Interviewer: One target lysine, near the end of a helix, meets loops from both antibody chains. It belongs to the peptidase S59 domain of Dictyostelium discoideum nuclear pore complex protein Nup98-Nup96.

The target sequence is: RDGYQCVPSIKELSKKTDKELSSVQGFTISRDGCGSIYFPGSTNLVALDLDDIVDIEPREVSVYKDEETKPEIGYGLNRDAVVTLENCWPKNKNGEVVKEDGTILDKYENALKKVSAKSDCGFVSYSRSNGTWVFTVKHF

The starting antibody Fv is: VH: QVQLQESGPGLVKPSQTLSLTCSFSGFPFRSVLMGVGWIRQPSGKGLEWLAHISVKDAKYYNPSLKSRLTISKDTSKNQVSLKITSVTAADTAVYFCARTSSFEGALDSWGQGTLVTVSS VL: DIQMTQSTSSLSASVGDRVTITCRASQSVGDDLNWYQQKPGKAVKLLIYWDDFLASGVPSRFSGSGSGTDYTLTISSLQQEDFATYFCQQDGPSSSTFGQGTKLEIK

Modelled complex:
């Protein structure tokens, strides 16, 4: 998986029995420069194809691209999680990225709060020092 | 390029249920923050927001119409649907679907609209 | 419930004019204000979001501003293609309201 990492690592996960994979603690999947998804508590990873289920892109995250393959809420990766997106910056009228603290970032942070509410997500934080946006989901 | 297209029955009799489908392409409807909205416009009138659905199945409805509206999605088909029960002549309108932008929150891409007439 | 009022339903102007279209909210909506352009037979087009940000591909002659409960869309030098109906929208986290629209016509 190019640029993706897990905690526990893929190597550690490959050593686990199905019983151990059914209850992985604190599972985290991330992509360098894009973001991460943290699954608090116990997660059942048995028979999951993580490459097929999880997409982490610049300013986007997707878990289960197809409703037919998405399990019931609470099963697999369709559960509560903490999403972190890196490098979330607005652009000005000229298409230039704006990182300077001020009115544009004030509006941007307020927009992130609104957008998370539209998807029934919980806003946690936005860091103006590095453009990191953290929000919670109840499921995917 | 992003495209949305509405389809519907054209003509519906009073008291029946109106079913509309929004089919879209040029973007995958899978990003957690993305949504689709429905808007209608009676002839010669303004725009009326009807409903919103997100990829995570968060659903919001116009409060004055909520009891008659049901929005749903089928991400495998890139479709969103809207049902309106117990229609009357007041539901005659052009119906639009539009994408809700992931970061700006605005309706940044609209379909061309489909006319639905409620008539005996 | 937030109500959006565009008190002017129709406005006549000539190419080259500076045109201002107004929208009043029943309470301050801050940056939750968008503007849209509608032409007959065409898909509705987003012009302005967050009160004063231009959407992608929108000419710089369009601008937005707001003060208190009053919001305006300004076209600095009207072009032939700008004759259309313009709607404001209050766009909240769980519901939304449009103004009635202002039709901009050739004088």
């Amino acid at each position: 998986r190019d640029g993706y990492q897990c905690v526990p690592s893929i190597k550690e996960l490959s050593k686990k029995t199905d019983k151990e994979l059914s209850s992985v603690q604190g599972f985290t999947i991330s992509r360098d420069g894009c973001g991460s998804i943290y699954f608090p508590g116990s997660t059942n990873l048995v028979a999951l194809d993580l490459d097929d289920i999880v997409d982490i892109e610049p300013r986007e995250v997707s878990v289960y691209k197809d409703e037919e393959t998405k399990p019931e809420i609470g099963y697999g990766l369709n559960r509560d999680a903490v999403v972190t997106l890196e490098n979330c910056w607005p652009k000005n009228k000229n298409g230039e990225v704006v990182k300077e603290d001020g009115t544009i970032l004030d509006k941007y942070e307020n927009a992130l709060k609104k957008v998370s509410a539209k998807s029934d997500c919980g806003f946690v934080s936005y860091s103006r020092s590095n453009g990191t946006w953290v929000f919670t989901v109840k499921h995917f | 390029q992003v495209q949305l297209q509405e389809s519907g029955p054209g003509l519906v009799k009073p008291s029946q249920t109106l079913s509309l489908t929004c089919s879209f392409s040029g973007f995958p409807f899978r990003s957690v923050l993305m949504g689709v909205g429905w808007i209608r416009q009676p002839s010669g009138k303004g725009l009326e927001w009807l409903a919103h659905i997100s990829v995570k199945d968060a659903k919001y409805y116009n409060p004055s119409l909520k009891s008659r509206l049901t929005i749903s999605k089928d991400t495998s088909k890139n479709q969103v649907s809207l049902k309106i029960t117990s229609v009357t002549a007041a539901d005659t309108a052009v119906y639009f679907c539009a994408r809700t932008s992931s970061f700006e929150g605005a309706l940044d891409s609209w379909g061309q609209g489909t006319l639905v007439t409620v008539s005996s | 419930d937030i109500q959006m009022t565009q008190s002017t339903s129709s406005l006549s102007a000539s190419v080259g004019d500076r045109v201002t279209i107004t929208c009043r909210a029943s309470q301050s909506v801050g940056d939750d204000l968008n503007w849209y352009q509608q032409k007959p037979g065409k898909a509705v087009k987003l012009l302005i979001y967050w009160d004063d940000f231009l959407a992608s591909g929108v000419p710089s002659r369009f601008s937005g501003s707001g003060s208190g409960t009053d919001y305006t869309l300004t076209i600095s030098s009207l072009q032939q293609e700008d004759f259309a109906t313009y709607f404001c929208q209050q766009d909240g986290p769980s519901s939304s309201t449009f103004g009635q629209g202002t039709k901009l016509e050739i004088k």

How do they fit together?

Designer: The structures here are models, so every effect on binding is predicted rather than measured. I mark antibody residues HC or LC, for heavy or light chain, numbered sequentially along each; unmarked residues are the target's. Your lysine is K118, met by HC H52, HC Y60, HC G105 and LC D91. Light-chain aspartates also pair with K107 and K114, while HC L33 rests against V115, W133 and F135.

Interviewer: LC G92 only grazes K114 and K118. True or false: relative to the start, LC G92Y would favor binding.

Designer: False; predicted binding is unaffected. The tyrosine finds no lasting contact, and the starting design remains the running best.

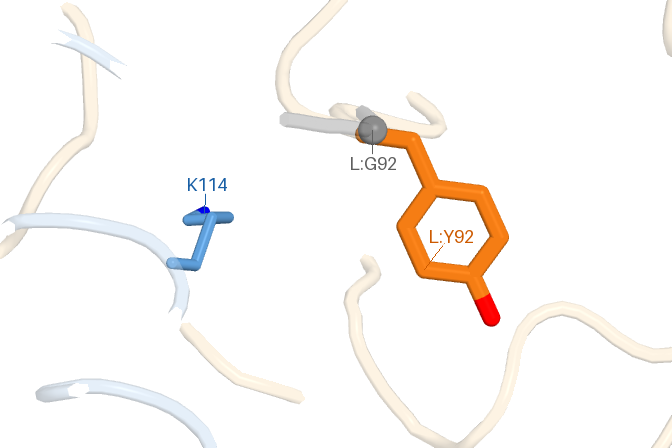
LC G92Y near K114, with the old side chain gray, the new one orange and target residues blue. Each close-up shows one of several predicted models, with close polar atoms joined by dashes; the description keeps to bonds found in a majority of the models.

Interviewer: HC E104 brushes K114 and V115. Would HC E104Q be an affinity-maturing mutation?

Designer: No, predicted affinity stays flat. Glutamine merely skims V115, suggesting the charge matters little here. The glutamate stays.

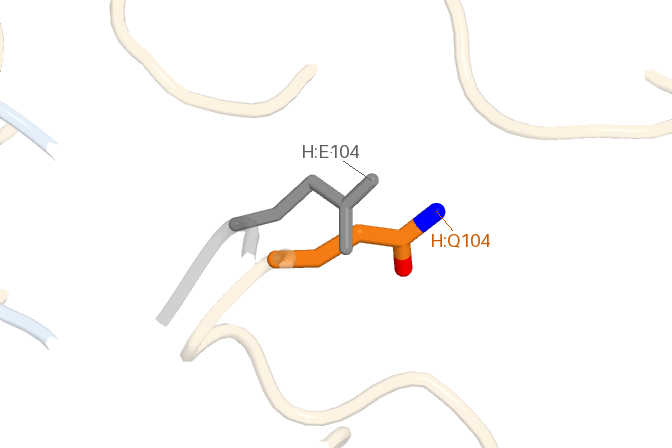
HC E104Q, with no target residue close enough to draw.

Interviewer: HC Y60 lies against K118 and hydrogen-bonds to the A117 backbone. Is the binder improved by HC Y60H together with LC G92Y, at that lightly touching glycine?

Designer: It appears not; modelled binding worsens. Histidine keeps the K118 contact but loses the A117 bond, and LC Y92 again finds no partner. Since LC G92Y alone is neutral, the histidine is the likelier cause.

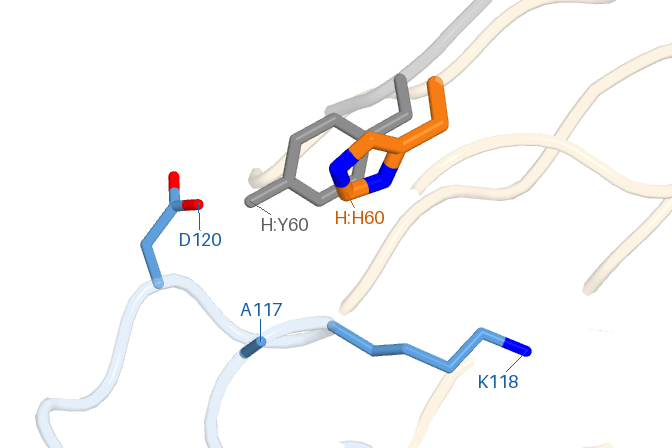
HC Y60H beside A117, K118 and D120.

Interviewer: HC K56 bonds to the S119 backbone and touches C121, V137 and F140; HC A58 touches S119 and D120. Is a design with HC K56M and HC A58M likely to gain or lose affinity?

Designer: Likely to lose it. HC M58 keeps the same neighbors, and HC M56 meets S119, H139 and F140 but cannot donate lysine's hydrogen bond. Nearby bonds to A117, K118 and S119 also vanish. Lost polar contacts may explain the decline, though neither mutation can be blamed alone.

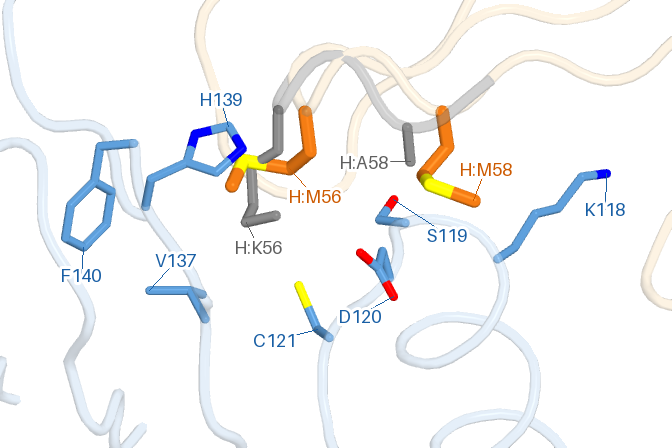
HC K56M and HC A58M near S119, D120, H139 and F140.

Interviewer: HC G105 bonds to K118 through its own backbone. True or false: relative to the running best, HC G105S would favor binding.

Designer: True, by prediction. Serine keeps that bond, adds a side-chain hydrogen bond to K118 and nestles against K114. Its small hydroxyl probably helps hold the lysine without crowding it. HC G105S is carried forward.

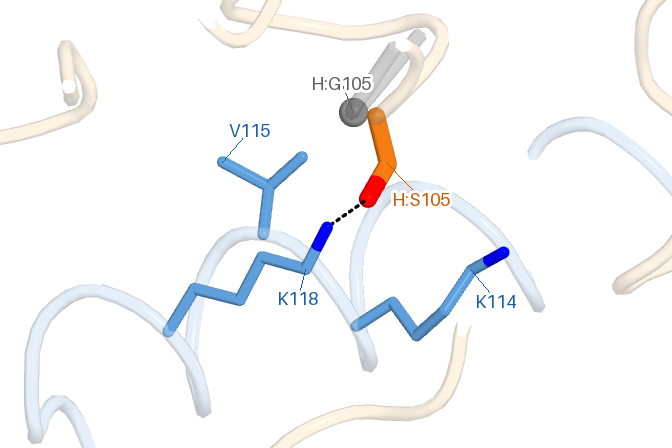
HC G105S beside K114, V115 and K118.

Interviewer: Would HC Y60E, replacing the tyrosine that holds A117 and K118, mature affinity?

Designer: No, it sharply erodes predicted affinity. An acid near a lysine sounds attractive, but this glutamate makes no stable target contact. It probably lacks both the ring's packing surface and the reach to A117.

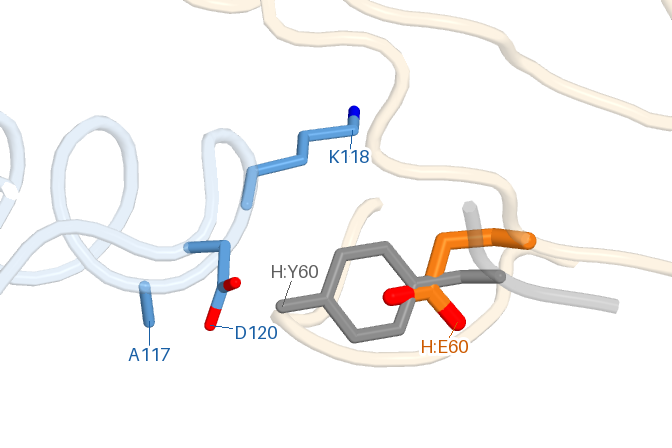
HC Y60E near A117, K118 and D120.

Interviewer: HC A58 sits against S119 and D120. Is the binder improved by HC A58Y?

Designer: It appears not; computed binding is far worse. Tyrosine adds hydrogen bonds to D120 and H139, yet HC V32 loses its bond to S119, HC L33 leaves V115, and HC D57 approaches the like-charged E67. I infer that the bulky ring shifts the wider interface.

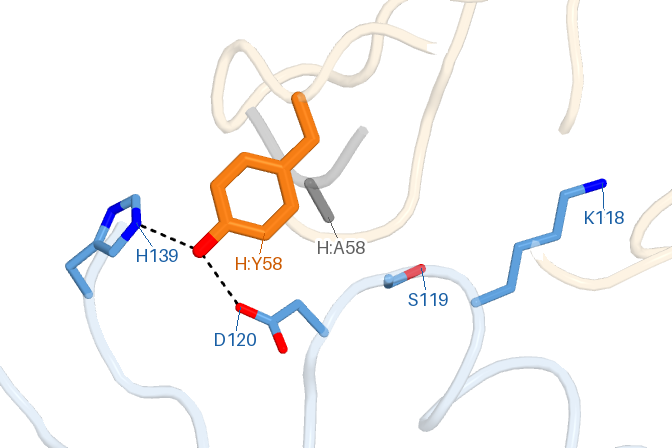
HC A58Y beside S119, D120 and H139.

Interviewer: Assess HC Y60H alone, again replacing the tyrosine at A117 and K118. Does it gain or lose affinity?

Designer: It is likely to lose affinity. Histidine still touches K118 but seems too short to bond to A117, and HC H52 loses its hold on K118 as well.

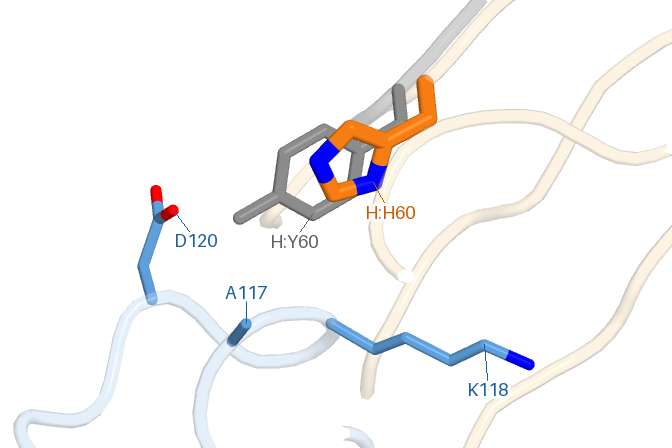
HC Y60H with A117, K118 and D120.

Interviewer: Now pair that tyrosine swap with HC G35I, at a glycine with no regular target contact. True or false: HC G35I plus HC Y60H would favor binding.

Designer: False; expected binding matches the running best. Both new side chains touch K118, and the A117 bond is still missing. Since histidine alone is worse, isoleucine apparently compensates, perhaps by packing along the lysine's hydrocarbon stem. Neither is kept.

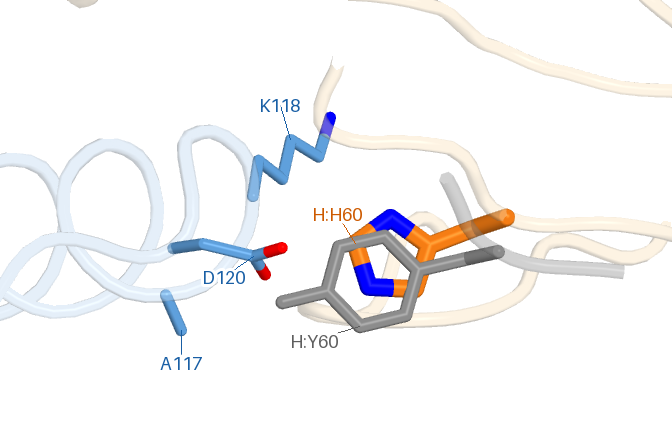
HC Y60H, one of the paired mutations, near A117, K118 and D120.

Interviewer: HC S54 rests against S119. Would HC S54K count as affinity-maturing?

Designer: No, modelled affinity falls steeply. Lysine hydrogen-bonds to S119, but HC V32 loses its own bond there and HC L33 parts from V115. As with HC A58Y, a large residue seems to disturb a close fit.

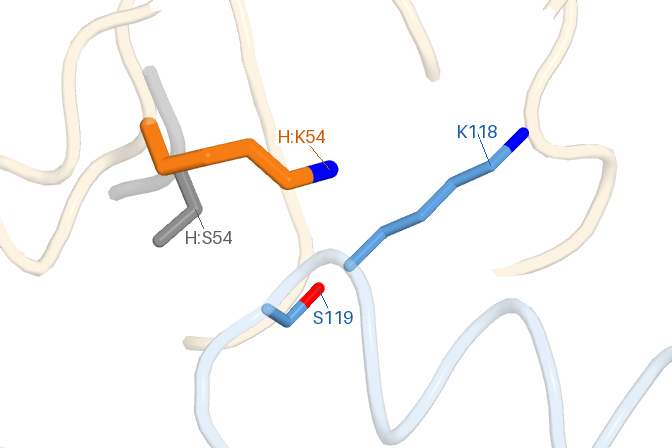
HC S54K beside K118 and S119.

Interviewer: HC S31 touches E60. Is the binder improved by HC S31M?

Designer: It appears not; predicted binding slips slightly. Methionine spreads across E60, V61 and S62, while the HC R30 backbone loses its bond to S62. The added packing may not quite repay that disturbance.

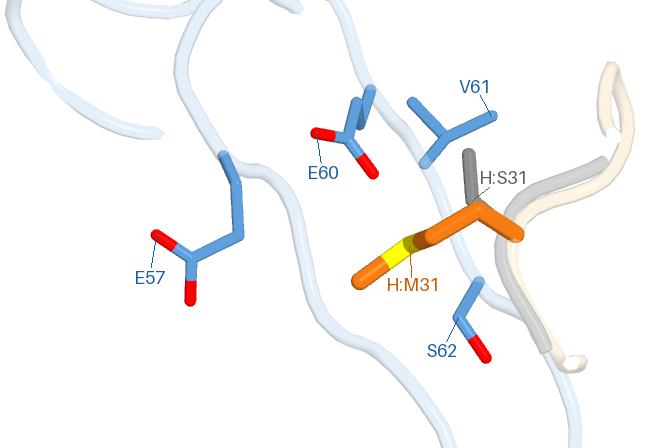
HC S31M near E60, V61 and S62.

Interviewer: LC F53 leans on I104 and K107. Assess whether LC F53Q is likely to gain or lose affinity.

Designer: Likely neither; it is predicted to hold. Glutamine hardly reaches either residue, so the ring's packing looks dispensable. The running best is unchanged.

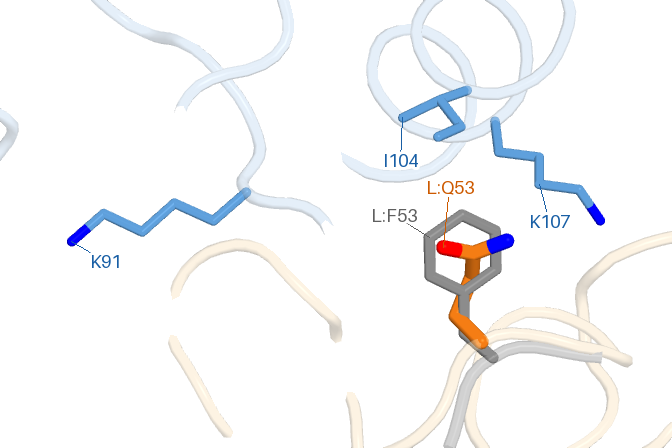
LC F53Q near K91, I104 and K107.

Interviewer: HC R30 touches K65, and its backbone bonds to S62. True or false: HC R30Q would favor binding.

Designer: False; computed binding is unaffected. Glutamine preserves both contacts, which makes sense because a backbone bond needs no particular side chain.

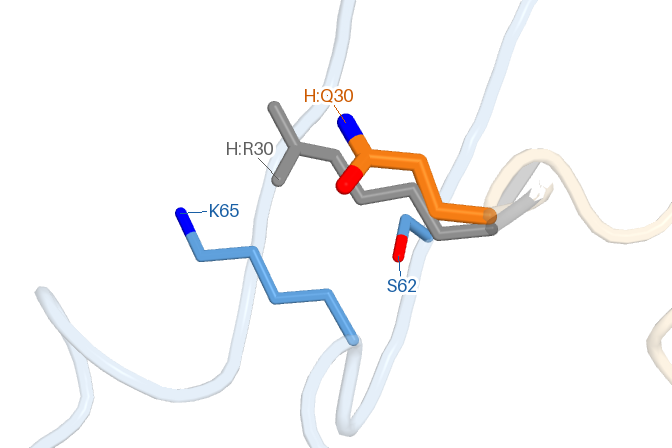
HC R30Q beside S62 and K65.

Interviewer: HC L33 sits among V115, W133 and F135. Would HC L33W mature affinity?

Designer: No, the predicted loss is large. Tryptophan keeps the aromatic neighbors, reaches L85 and bonds to the R59 backbone, but leaves V115. The backbone pairing of HC V32 with V61 also breaks. The pocket probably cannot take that ring without displacing the loop.

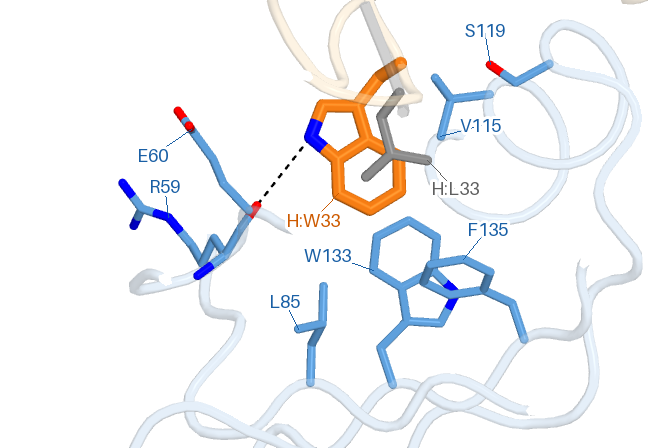
HC L33W among R59, L85, V115, W133 and F135.

Interviewer: Back at the arginine contacting S62 and K65, is the binder improved by HC R30F?

Designer: It appears not; modelled binding is about the same. Phenylalanine lies against both residues and retains the backbone bond. This position seems to tolerate very different chemistry, and the arginine stays.

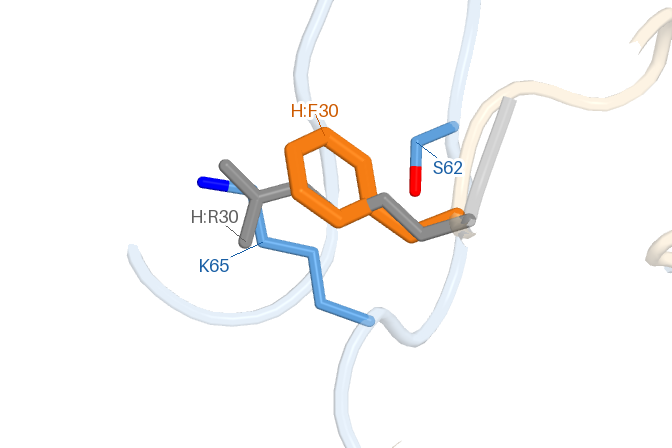
HC R30F beside S62 and K65.

Interviewer: In the running best, HC F103 touches R59, and LC D31 forms a salt bridge with K107. Assess HC F103T with LC D31Y: gain or loss?

Designer: A predicted gain in affinity. The threonine's backbone bonds to R59, the tyrosine lies along D106, K107 and N110, and LC D51 picks up a salt bridge to K107. The design may benefit from covering more helix while keeping that charge paired, but I cannot divide the credit. Both mutations are carried forward.

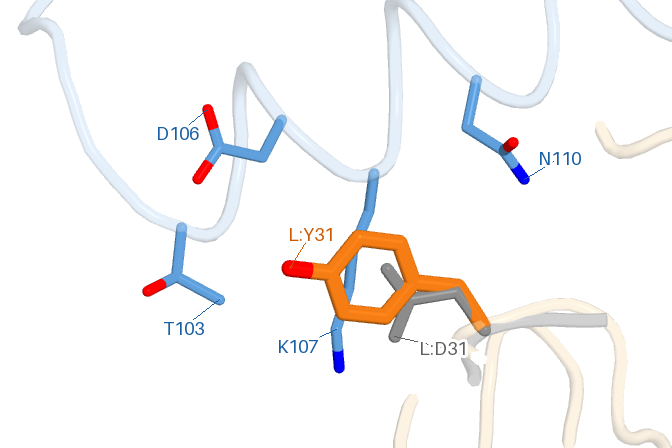
LC D31Y beside D106, K107 and N110.

Interviewer: HC T103 now has that backbone bond to R59. True or false: HC T103E would favor binding.

Designer: False; no real change is expected. Glutamate keeps the bond and rests against R59 without forming a salt bridge, so the backbone may be what counts. Threonine remains.

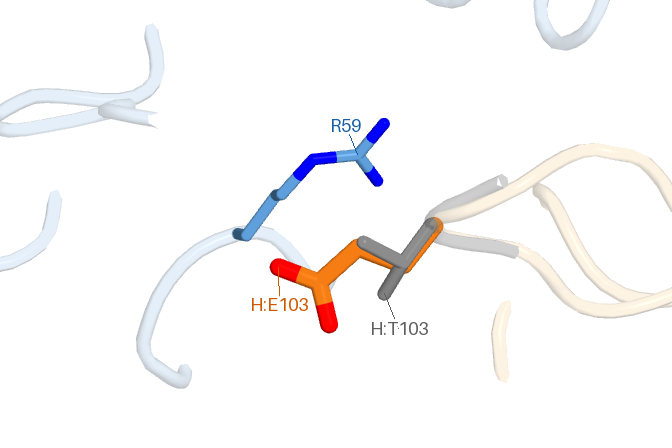
HC T103E beside R59.

Interviewer: HC K56 still bonds to the S119 backbone and touches C121, V137 and F140. Would HC K56N be affinity-maturing?

Designer: Yes, it is predicted to mature affinity. Asparagine keeps the bond while fitting against S119, H139 and F140. Elsewhere, HC S31 and HC S102 gain hydrogen bonds to E60, and HC T75 to E67. A shorter residue that still donates a bond, unlike methionine, may let the heavy chain settle better. It joins the running best.

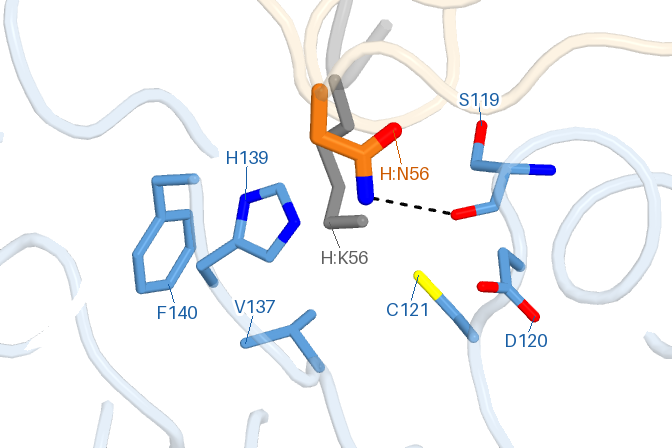
HC K56N near S119, C121, V137, H139 and F140.

Interviewer: HC S102 bonds to R59 and E60, and LC Y31 covers D106, K107 and N110. Is the binder improved by HC S102T with LC Y31F?

Designer: It appears not; predicted binding holds steady. Both replacements keep those contacts, suggesting that the tyrosine's ring matters more than its hydroxyl. Neither is adopted.

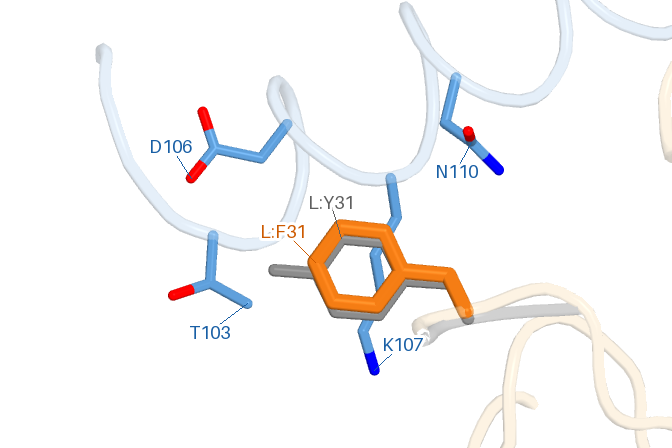
LC Y31F beside D106, K107 and N110.

Interviewer: Which design comes out best overall?

Designer: The one carrying HC K56N, HC F103T, HC G105S and LC D31Y. It is predicted to bind far better than the start, and its interface is modelled with confidence.

Its sequence is: VH: QVQLQESGPGLVKPSQTLSLTCSFSGFPFRSVLMGVGWIRQPSGKGLEWLAHISVNDAKYYNPSLKSRLTISKDTSKNQVSLKITSVTAADTAVYFCARTSSTESALDSWGQGTLVTVSS VL: DIQMTQSTSSLSASVGDRVTITCRASQSVGYDLNWYQQKPGKAVKLLIYWDDFLASGVPSRFSGSGSGTDYTLTISSLQQEDFATYFCQQDGPSSSTFGQGTKLEIK

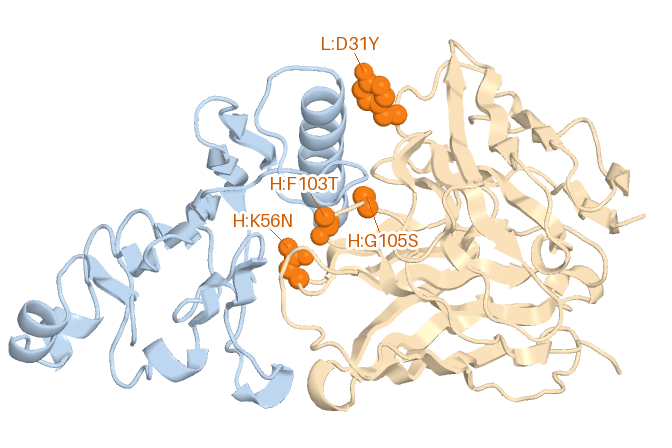
The final complex, with the target pale blue, the binder pale orange and side chains that differ from the start as orange spheres.

Interviewer: What does this target want from a binder?

Designer: The predictions favor a close, hydrogen-bonded fit around A117, K118 and S119: tyrosine at HC 60, serine at HC 105, a compact donor such as asparagine at HC 56, and small residues at HC 54 and HC 58. They favor leucine over tryptophan at HC 33 in the hydrophobic pocket, with backbone bonds to R59 and V61 nearby. Along the helix, the best design pairs light-chain aspartates with K107, K114 and K118, and has an aromatic ring at LC 31, whose gain is seen only together with HC F103T.

HC 30, HC 104, LC 53 and LC 92 tolerate the substitutions tried. The predictions argue against replacing HC Y60 or adding bulk at HC 33, HC 54 or HC 58, where larger side chains gain local contacts while established ones disappear.